# Antibody side-chain swaps against a Pseudorhizobium DUF982 protein

The target was a DUF982 domain-containing protein from Pseudorhizobium.

Target sequence: MRDLCFLAPVPIVVGVGYPAQIESVLGATAFLNDRPSWQRDRLYSLALKACRAALAGEIEAETARTAFTAFARRHGLLAYEDDHLPAILTDAPADARQPV

Starting Fv, numbered sequentially along each chain: VH: EVQLQQSGPELVQPGASVKISCKTSGYNFKLSYMHWVKQSHGKSLEWIGGISAYNDVTSYKQSFKDKATLTVDKSSSTAYMELNSLTSEDSAVYYCATRNLDYWGQGTLVTVSA VL: DILLTQSPAILSVSPGERVSFSCRASQSVFFFLHWFQQRINGSPRLLIEYADIPASGIPSRFSGSGSGTDFTLTINSVESEDIADYYCQQSLRRVQTFGSGTKLEIK

The two are predicted to dock like this:
């Protein structure tokens, strides 16, 4: 039900496509479920477990983000480290936008 | 080639304040997170807190909430920690470190002399 | 706060020996347990993340195991450059905690 938004999105590039912003645990889970078999290694399993635990309320979204990012880094899926469009959040002031 | 360069050693008197800087390079600081860690002589590492450079949201270990203040300057890609009301128990090496704790500053020695 | 207890406090071994470091958590941290090396006068260096995954550039002689509350760092064949303090750290909670540390010495 809750998508558990990240404080900052995870920048993903798959193949020759354009960068995607993974903004939540639910988004990360959907991305993981769509990974091809050769990417389903130990880090994949841990990232998926972390995302499921966060959706179940057992761990925080930012904890799951760290495991997801470790998976993405290992497989060369990060567009760049920590450089992104802001996540959509409800707890931040209106000026949380980052133009550049 | 991520680098974190901390300010130099501080020798200060009890009751004073000190502000430690951690200048970063080699990554996008303005979307990053910075941890601060204390290590007293002969003791383990102790997490102080952390700050998001994106939205300035801070988290502190309860015992440091009234001791430490974390800030960032996005224009200079620098994180800061200010320690106030220093006592001899604050004498330690202080580290900054990246979100995944995979890159650390060189440490800043703070000595509080009587 | 989650307490991490490391044992023993000091390990003294000869080069080439296999050594193991123990870390016990006061409550389950799942697999959010990491290991660090700190040489004298150096900053901490990440060795193992998520209980059993070597960090980038870490020699293959280092390995980790465990989950939940009991975790082990192993050096398969100790080298002289491995003289250091070793710490476990948990990242399950926003408030991070480190273990008490184990000092590795060479006889």
């Amino acid at each position: 039900m809750r998508d558990l938004c990240f404080l900052a999105p995870v920048p993903i590039v798959v193949g020759v496509g354009y960068p995607a912003q993974i903004e939540s645990v639910l988004g990360a889970t959907a991305f993981l479920n769509d990974r091809p078999s050769w990417q389903r290694d130990r880090l994949y399993s841990l990232a998926l477990k972390a995302c499921r635990a966060a959706l179940a309320g057992e761990i925080e979204a930012e904890t799951a983000r760290t495991a997801f990012t470790a998976f993405a880094r290992r497989h060369g899926l990060l567009a760049y480290e920590d450089d992104h469009l802001p996540a959509i959040l409800t707890d931040a002031p209106a000026d949380a936008r980052q133009p550049v | 080639e991520v680098q974190l360069q901390q300010s130099g050693p501080e020798l200060v008197q009890p009751g004073a304040s000190v502000k430690i800087s951690c200048k970063t390079s080699g990554y996008n600081f303005k979307l990053s997170y910075m941890h601060w860690v204390k290590q007293s002589h002969g003791k383990s590492l102790e997490w102080i807190g952390g700050i998001s450079a994106y939205n300035d949201v801070t988290s502190y270990k309860q015992s440091f909430k009234d001791k430490a203040t974390l800030t960032v300057d996005k224009s200079s890609s620098t994180a800061y920690m200010e320690l106030n009301s220093l006592t001899s128990e604050d004498s330690a090496v202080y580290y900054c470190a990246t979100r995944n704790l995979d890159y650390w500053g060189q440490g800043t020695l703070v000595t509080v002399s009587a | 706060d989650i307490l991490l207890t490391q044992s023993p406090a000091i390990l003294s071994v000869s080069p080439g020996e296999r050594v193991s470091f123990s870390c016990r958590a006061s409550q389950s941290v799942f697999f959010f347990l990491h290991w660090f090396q700190q040489r004298i006068n150096g900053s901490p260096r990440l060795l193992i993340e998520y209980a059993d995954i070597p960090a980038s550039g870490i020699p293959s002689r280092f390995s980790g195991s465990g989950s939940g509350t009991d975790f082990t760092l192993t050096i398969n064949s100790v080298e002289s450059e491995d003289i250091a303090d070793y710490y476990c750290q948990q990242s399950l909670r926003r408030v991070q905690t480190f273990g008490s540390g184990t000092k590795l010495e060479i006889k």

All structures and binding effects here are computed estimates that only experiments could confirm.

## 1. VH D102F and VL D52E

VH D102F with VL D52E was predicted to boost binding greatly and became the best design so far. In CDR-H3, D102 had made no steady contact, whereas F102 packed on target R73, plausibly because aromatic rings pair well with arginine. In CDR-L2, E52 kept the aspartate's salt bridge to target R42.

The pose also shifted. VH L31 reached target P11 and Q21, while VH R99 lost both a salt bridge to target D82 and a close approach to the like-charged target R65. Neither swap could take the credit alone.

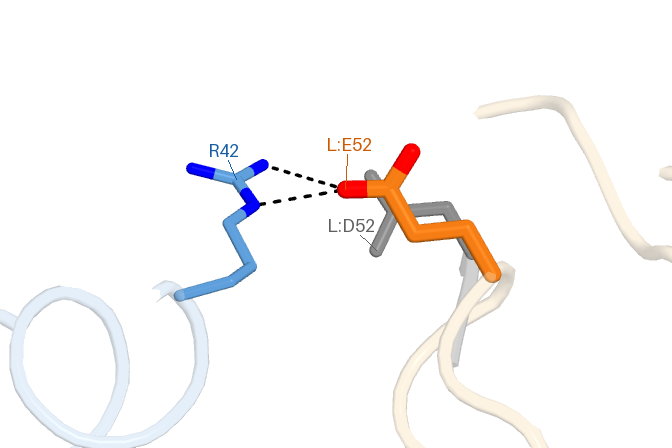
VL D52E beside target R42, with the old side chain gray, the new one orange and target residues blue. Throughout, dashed lines are the polar contacts of just the one model drawn; only those that persist from model to model count as bonds in the text.

## 2. VH Y33V and VL F30Q

Combining VH Y33V and VL F30Q was predicted to be helpful, so both were kept. In CDR-H1, Y33 had packed on target L7, while valine only grazed L7, A8, E62 and R65. In CDR-L1, F30 had lacked a steady contact, and glutamine just brushed target I59. VH S52 gained packing on L7, so the smaller valine may have let that loop settle closer.

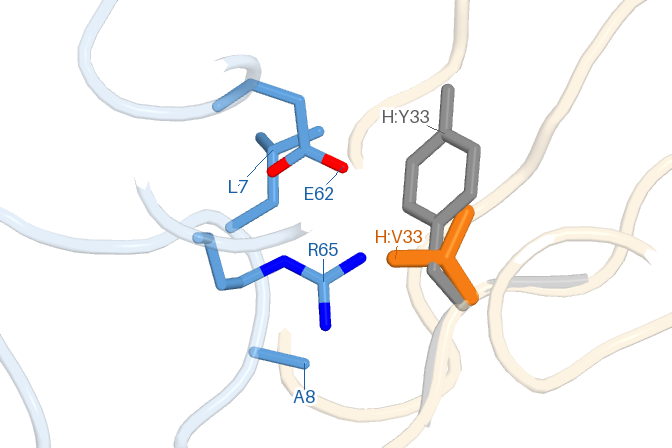
VH Y33V with target L7, A8, E62 and R65.

## 3. VH G26R and VH F102Y

The mutant with VH G26R and F102Y was predicted to be harmless but no better, and was not kept. R26 in CDR-H1 skimmed target Y80 and E81, adding little over glycine. Y102 lost the packing on target R73, while VH N28 gained packing on Y80, so small changes may have cancelled.

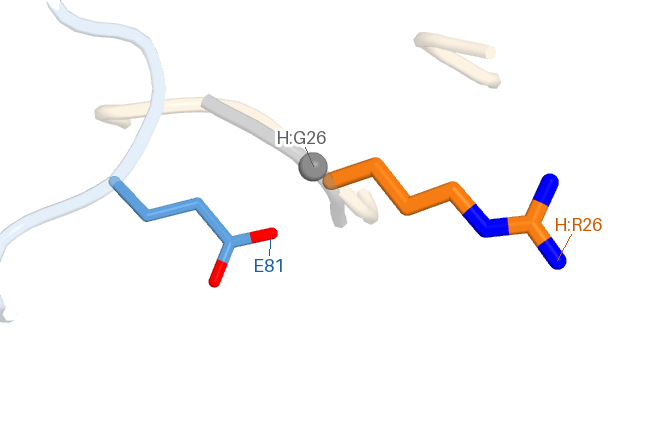
VH G26R near target E81.

## 4. VL A51I

On its own, VL A51I was predicted to boost binding, giving a new best design so far. Neither alanine nor isoleucine at this CDR-L2 position touched the target steadily. A hydrogen bond appeared between VH N55 and the backbone of target L7, but on the other antibody chain. The larger side chain might have firmed up its loop, though the contacts did not explain the gain.

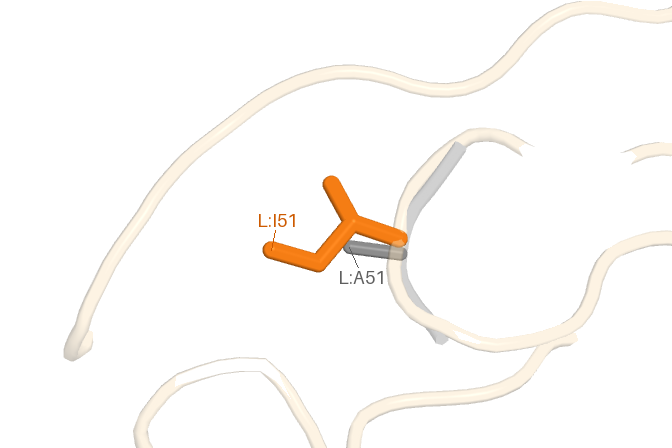
VL A51I, with no target residue close enough to draw.

## 5. VH L31N and VH N55I

Together, VH L31N and N55I were predicted to be harmful and were dropped. L31 in CDR-H1 had packed on target P9, P11 and Q21; asparagine kept only the prolines. In CDR-H2, I55 traded the hydrogen bond to target L7's backbone for packing. VH V57 also left L7, and VH N28 lost its bond to the backbone of target A79. A polar residue may have suited the proline patch poorly, but the swaps were not separated.

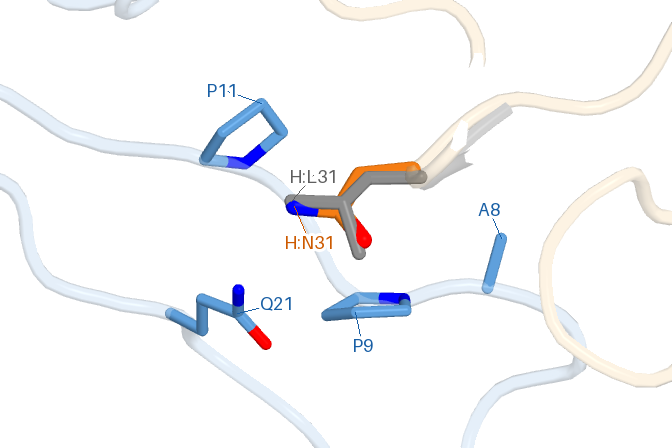
VH L31N with target A8, P9, P11 and Q21.

## 6. VH F102Y and VL E52D

Pairing VH F102Y with VL E52D was predicted to be harmless, leaving the best design so far unchanged. This time tyrosine packed on target R73, as phenylalanine had. D52 gave up packing on target R42 but kept the salt bridge. Apparently either acid would do, hinting that the first mutant owed more to its aromatic ring.

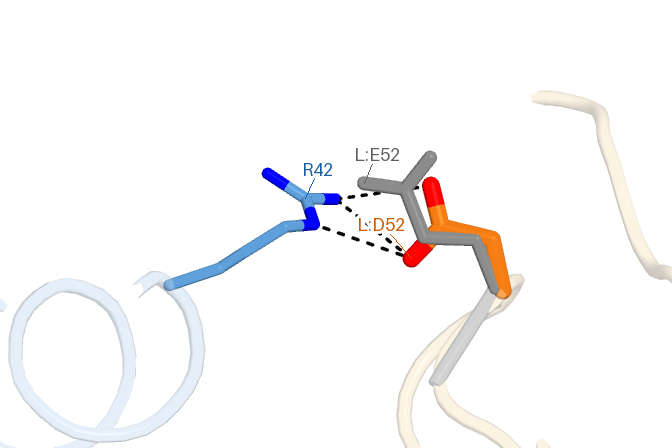
VL E52D beside target R42.

## 7. VH S32R and VH V57K

VH S32R plus V57K was predicted to diminish binding, and neither swap stayed. S32 in CDR-H1 had lightly touched target A8 and R65, whereas arginine packed on P11. K57 in CDR-H2 still packed on target L7. Elsewhere, VH N28 lost its bond to target A79, and VH R99 lost its backbone hydrogen bond to target R73 while their positive charges drew close. The added bulk or charge may have disturbed these neighbors.

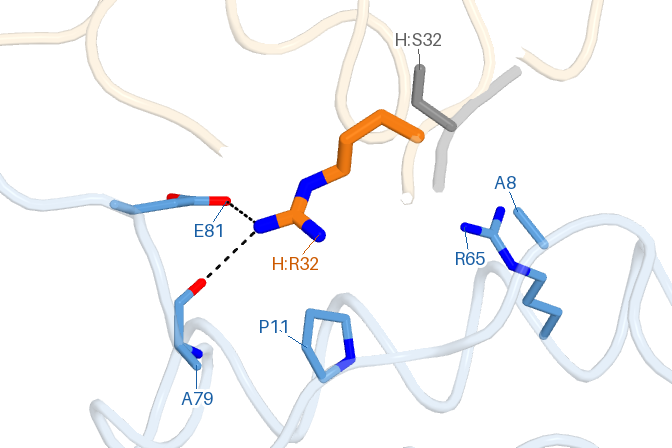
VH S32R with target A8, P11, R65, A79 and E81.

## 8. VH Y54T

The single swap VH Y54T was predicted to leave binding about the same and was not adopted. Threonine in CDR-H2 packed on target A8 and P9 just as tyrosine had, though VH N55 lost its hydrogen bond to target L7. Neither the ring nor that bond seemed essential.

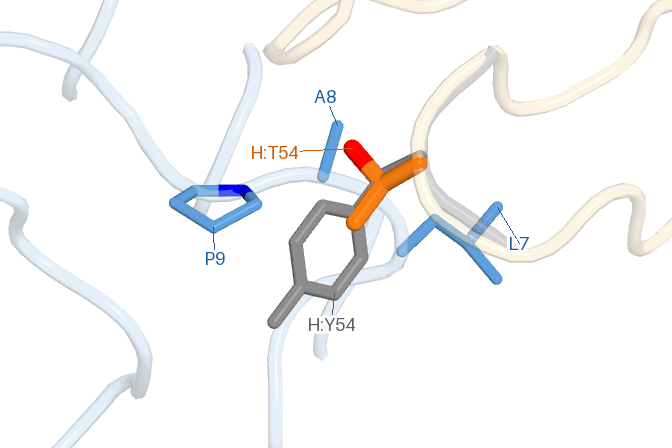
VH Y54T with target L7, A8 and P9.

## 9. VH N55S and VH V57F

With VH N55S and V57F, the change was predicted to be harmless, without a gain worth keeping. Serine lost the hydrogen bond to target L7's backbone and only grazed that residue. Phenylalanine took over valine's packing on L7, suggesting room for hydrophobic side chains of different sizes.

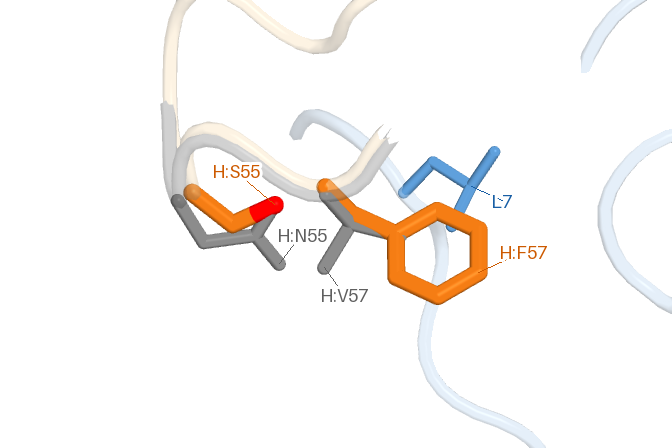
VH V57F and N55S around target L7.

## 10. VH Y103R and VL I53R

VH Y103R alongside VL I53R was predicted to be very harmful and was discarded. Y103 in CDR-H3 had hydrogen-bonded to target Y80, and I53 in CDR-L2 had packed on target R42 and L43. Neither arginine found a steady contact. The pose shifted, breaking VH hydrogen bonds to target L7, R73 and A79. Repulsion between R53 and target R42 was one possible cause.

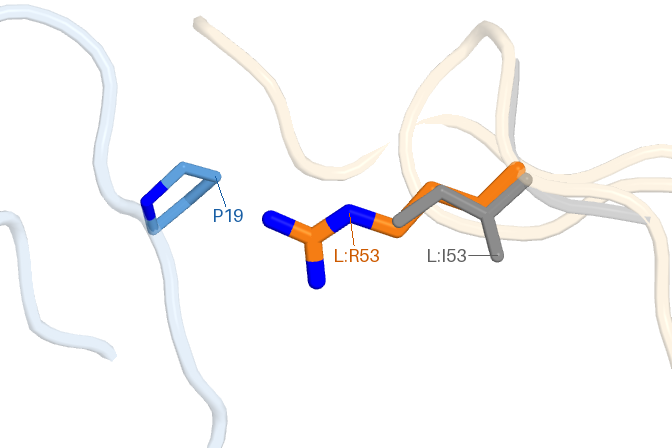
VL I53R and target P19, with the old binder laid onto the new pose.

## 11. VH S32P

Introducing VH S32P was predicted to diminish binding, so serine stayed. Proline lost the light contacts with target A8 and R65. VH L31 also left target Q21, and VH N28 and N55 lost their bonds to target A79 and L7. Proline restricts the backbone and lacks an amide hydrogen, so it probably distorted CDR-H1.

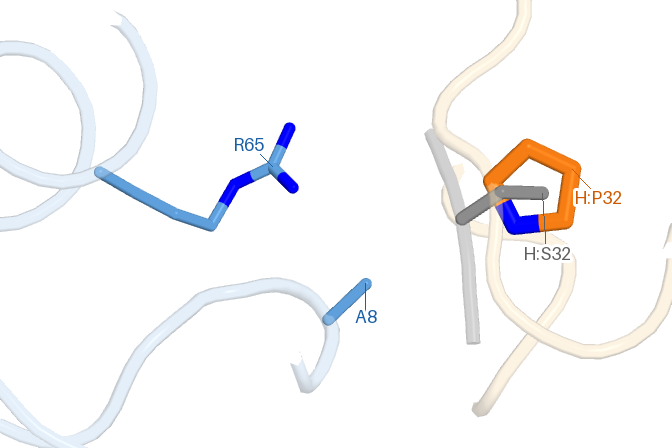
VH S32P with target A8 and R65.

## 12. VL E52P

VL E52P was predicted to be harmful and was not carried forward. Glutamate had packed on target R42 and formed a salt bridge with it, whereas proline hardly reached it. VL F31 also lost packing on target K49. Since aspartate had been tolerated, the missing charge was a likely cause, although backbone strain could have contributed.

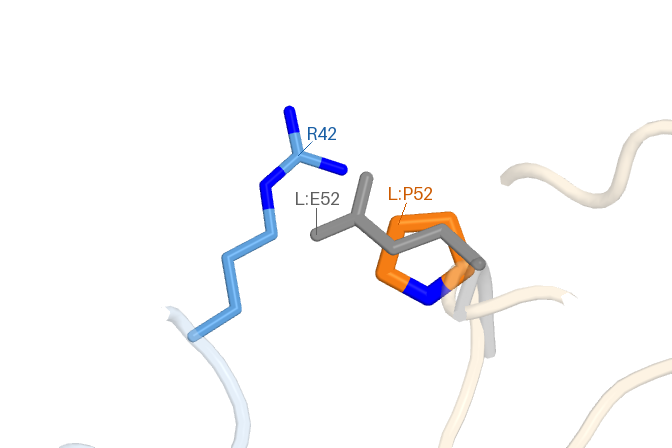
VL E52P beside target R42.

## 13. VH Y27R and VH Y103S

The VH Y27R and Y103S mutant was predicted to be harmless, and the best design so far stood. In CDR-H1, Y27 had only skimmed target Y80, E81 and D82, while arginine packed on Y80. S103 lost tyrosine's hydrogen bond to Y80. Either the new packing compensated or that bond mattered little, which would point toward VL I53R in the tenth mutant.

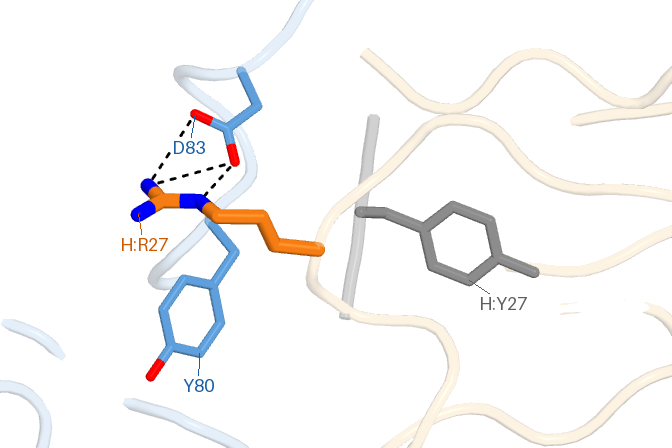
VH Y27R with target Y80 and D83, the old binder laid onto the new pose.

## 14. VH N28F

By itself, VH N28F was predicted to diminish binding sharply and was rejected. This CDR-H1 asparagine had packed on target P11 and hydrogen-bonded to the backbone of A79 and E81. Phenylalanine packed on P11, A79 and Y80 but could not form those bonds, and VH R99 lost its bond to target R73. Extra packing apparently could not replace a polar partner for this loop's backbone.

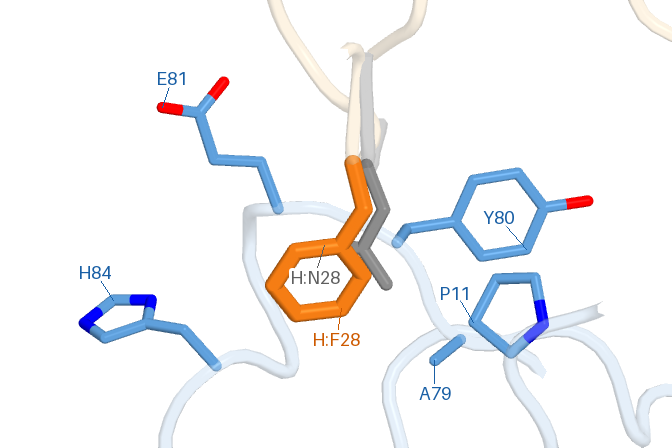
VH N28F with target P11, A79, Y80, E81 and H84.

## 15. VL E49Y and VL I53W

For VL E49Y with I53W, the effect was predicted to be very harmful, and both were dropped. Framework residue E49 had formed a salt bridge with target R73; tyrosine packed on target L43 and A70 instead. W53 kept isoleucine's contacts and added target R74, but VH N28 and R99 lost their bonds to target A79 and R73. The lost charge pair, crowding by the rings, or both could have been responsible.

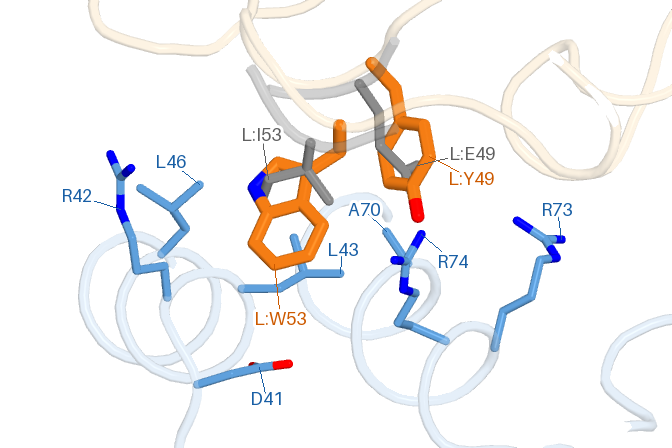
VL I53W and E49Y with target D41, R42, L43, L46, A70, R73 and R74.

## 16. VL F32E and VL E49S

VL F32E combined with E49S was predicted to diminish binding greatly and was not kept. F32 in CDR-L1 had packed on target A50 and T63, and E49 had paired with target R73. The mutant could not be placed reliably on the target, so its contacts were unknown. Putting a charge on a packing surface and removing a salt bridge were both plausible costs.

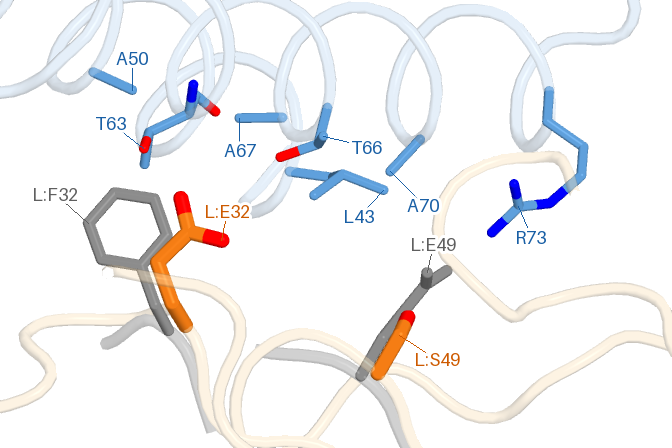
VL F32E and E49S laid onto the earlier design's pose, with target L43, A50, T63, T66, A67, A70 and R73.

## The resulting design

The fourth mutant was the best overall, carrying VH Y33V and D102F plus VL F30Q, A51I and D52E. It was predicted to bind far better than the starting Fv, with a confidently modelled interface.

Final sequence: VH: EVQLQQSGPELVQPGASVKISCKTSGYNFKLSVMHWVKQSHGKSLEWIGGISAYNDVTSYKQSFKDKATLTVDKSSSTAYMELNSLTSEDSAVYYCATRNLFYWGQGTLVTVSA VL: DILLTQSPAILSVSPGERVSFSCRASQSVQFFLHWFQQRINGSPRLLIEYIEIPASGIPSRFSGSGSGTDFTLTINSVESEDIADYYCQQSLRRVQTFGSGTKLEIK

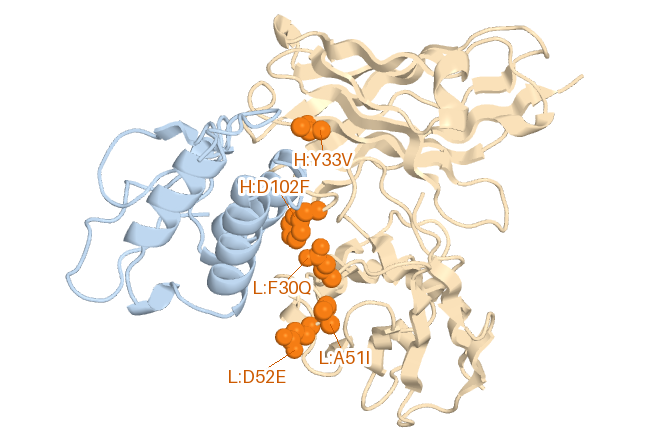
The final complex, with the target pale blue, the binder pale orange and side chains that differ from the start as orange spheres.

## What this target wants from a binder

The predictions favored acids facing the target's helical arginines: glutamate or aspartate at VL 52 for R42, and glutamate at VL 49 for R73, although VL 49 was never changed alone. They also favored an aromatic ring at VH 102, beside R73. VL F31, F32, Y50 and I53 supplied the packing across the target helices, and VL R94 paired with target E60.

On the VH side, the clearest preference was N28, bonded to the backbone of target A79 and E81. The predictions also favored keeping L31 against target P9 and P11, serine at 32 and a hydrophobic residue at 57 against target L7. VH 26, 27, 54, 55 and 103 each tolerated a swap.

The changes to avoid were phenylalanine at VH 28 and proline at VH 32 or VL 52. On the weaker evidence of paired swaps, the predictions also disfavored arginine at VH 32, arginine or tryptophan at VL 53, glutamate at VL 32 and losing the acid at VL 49.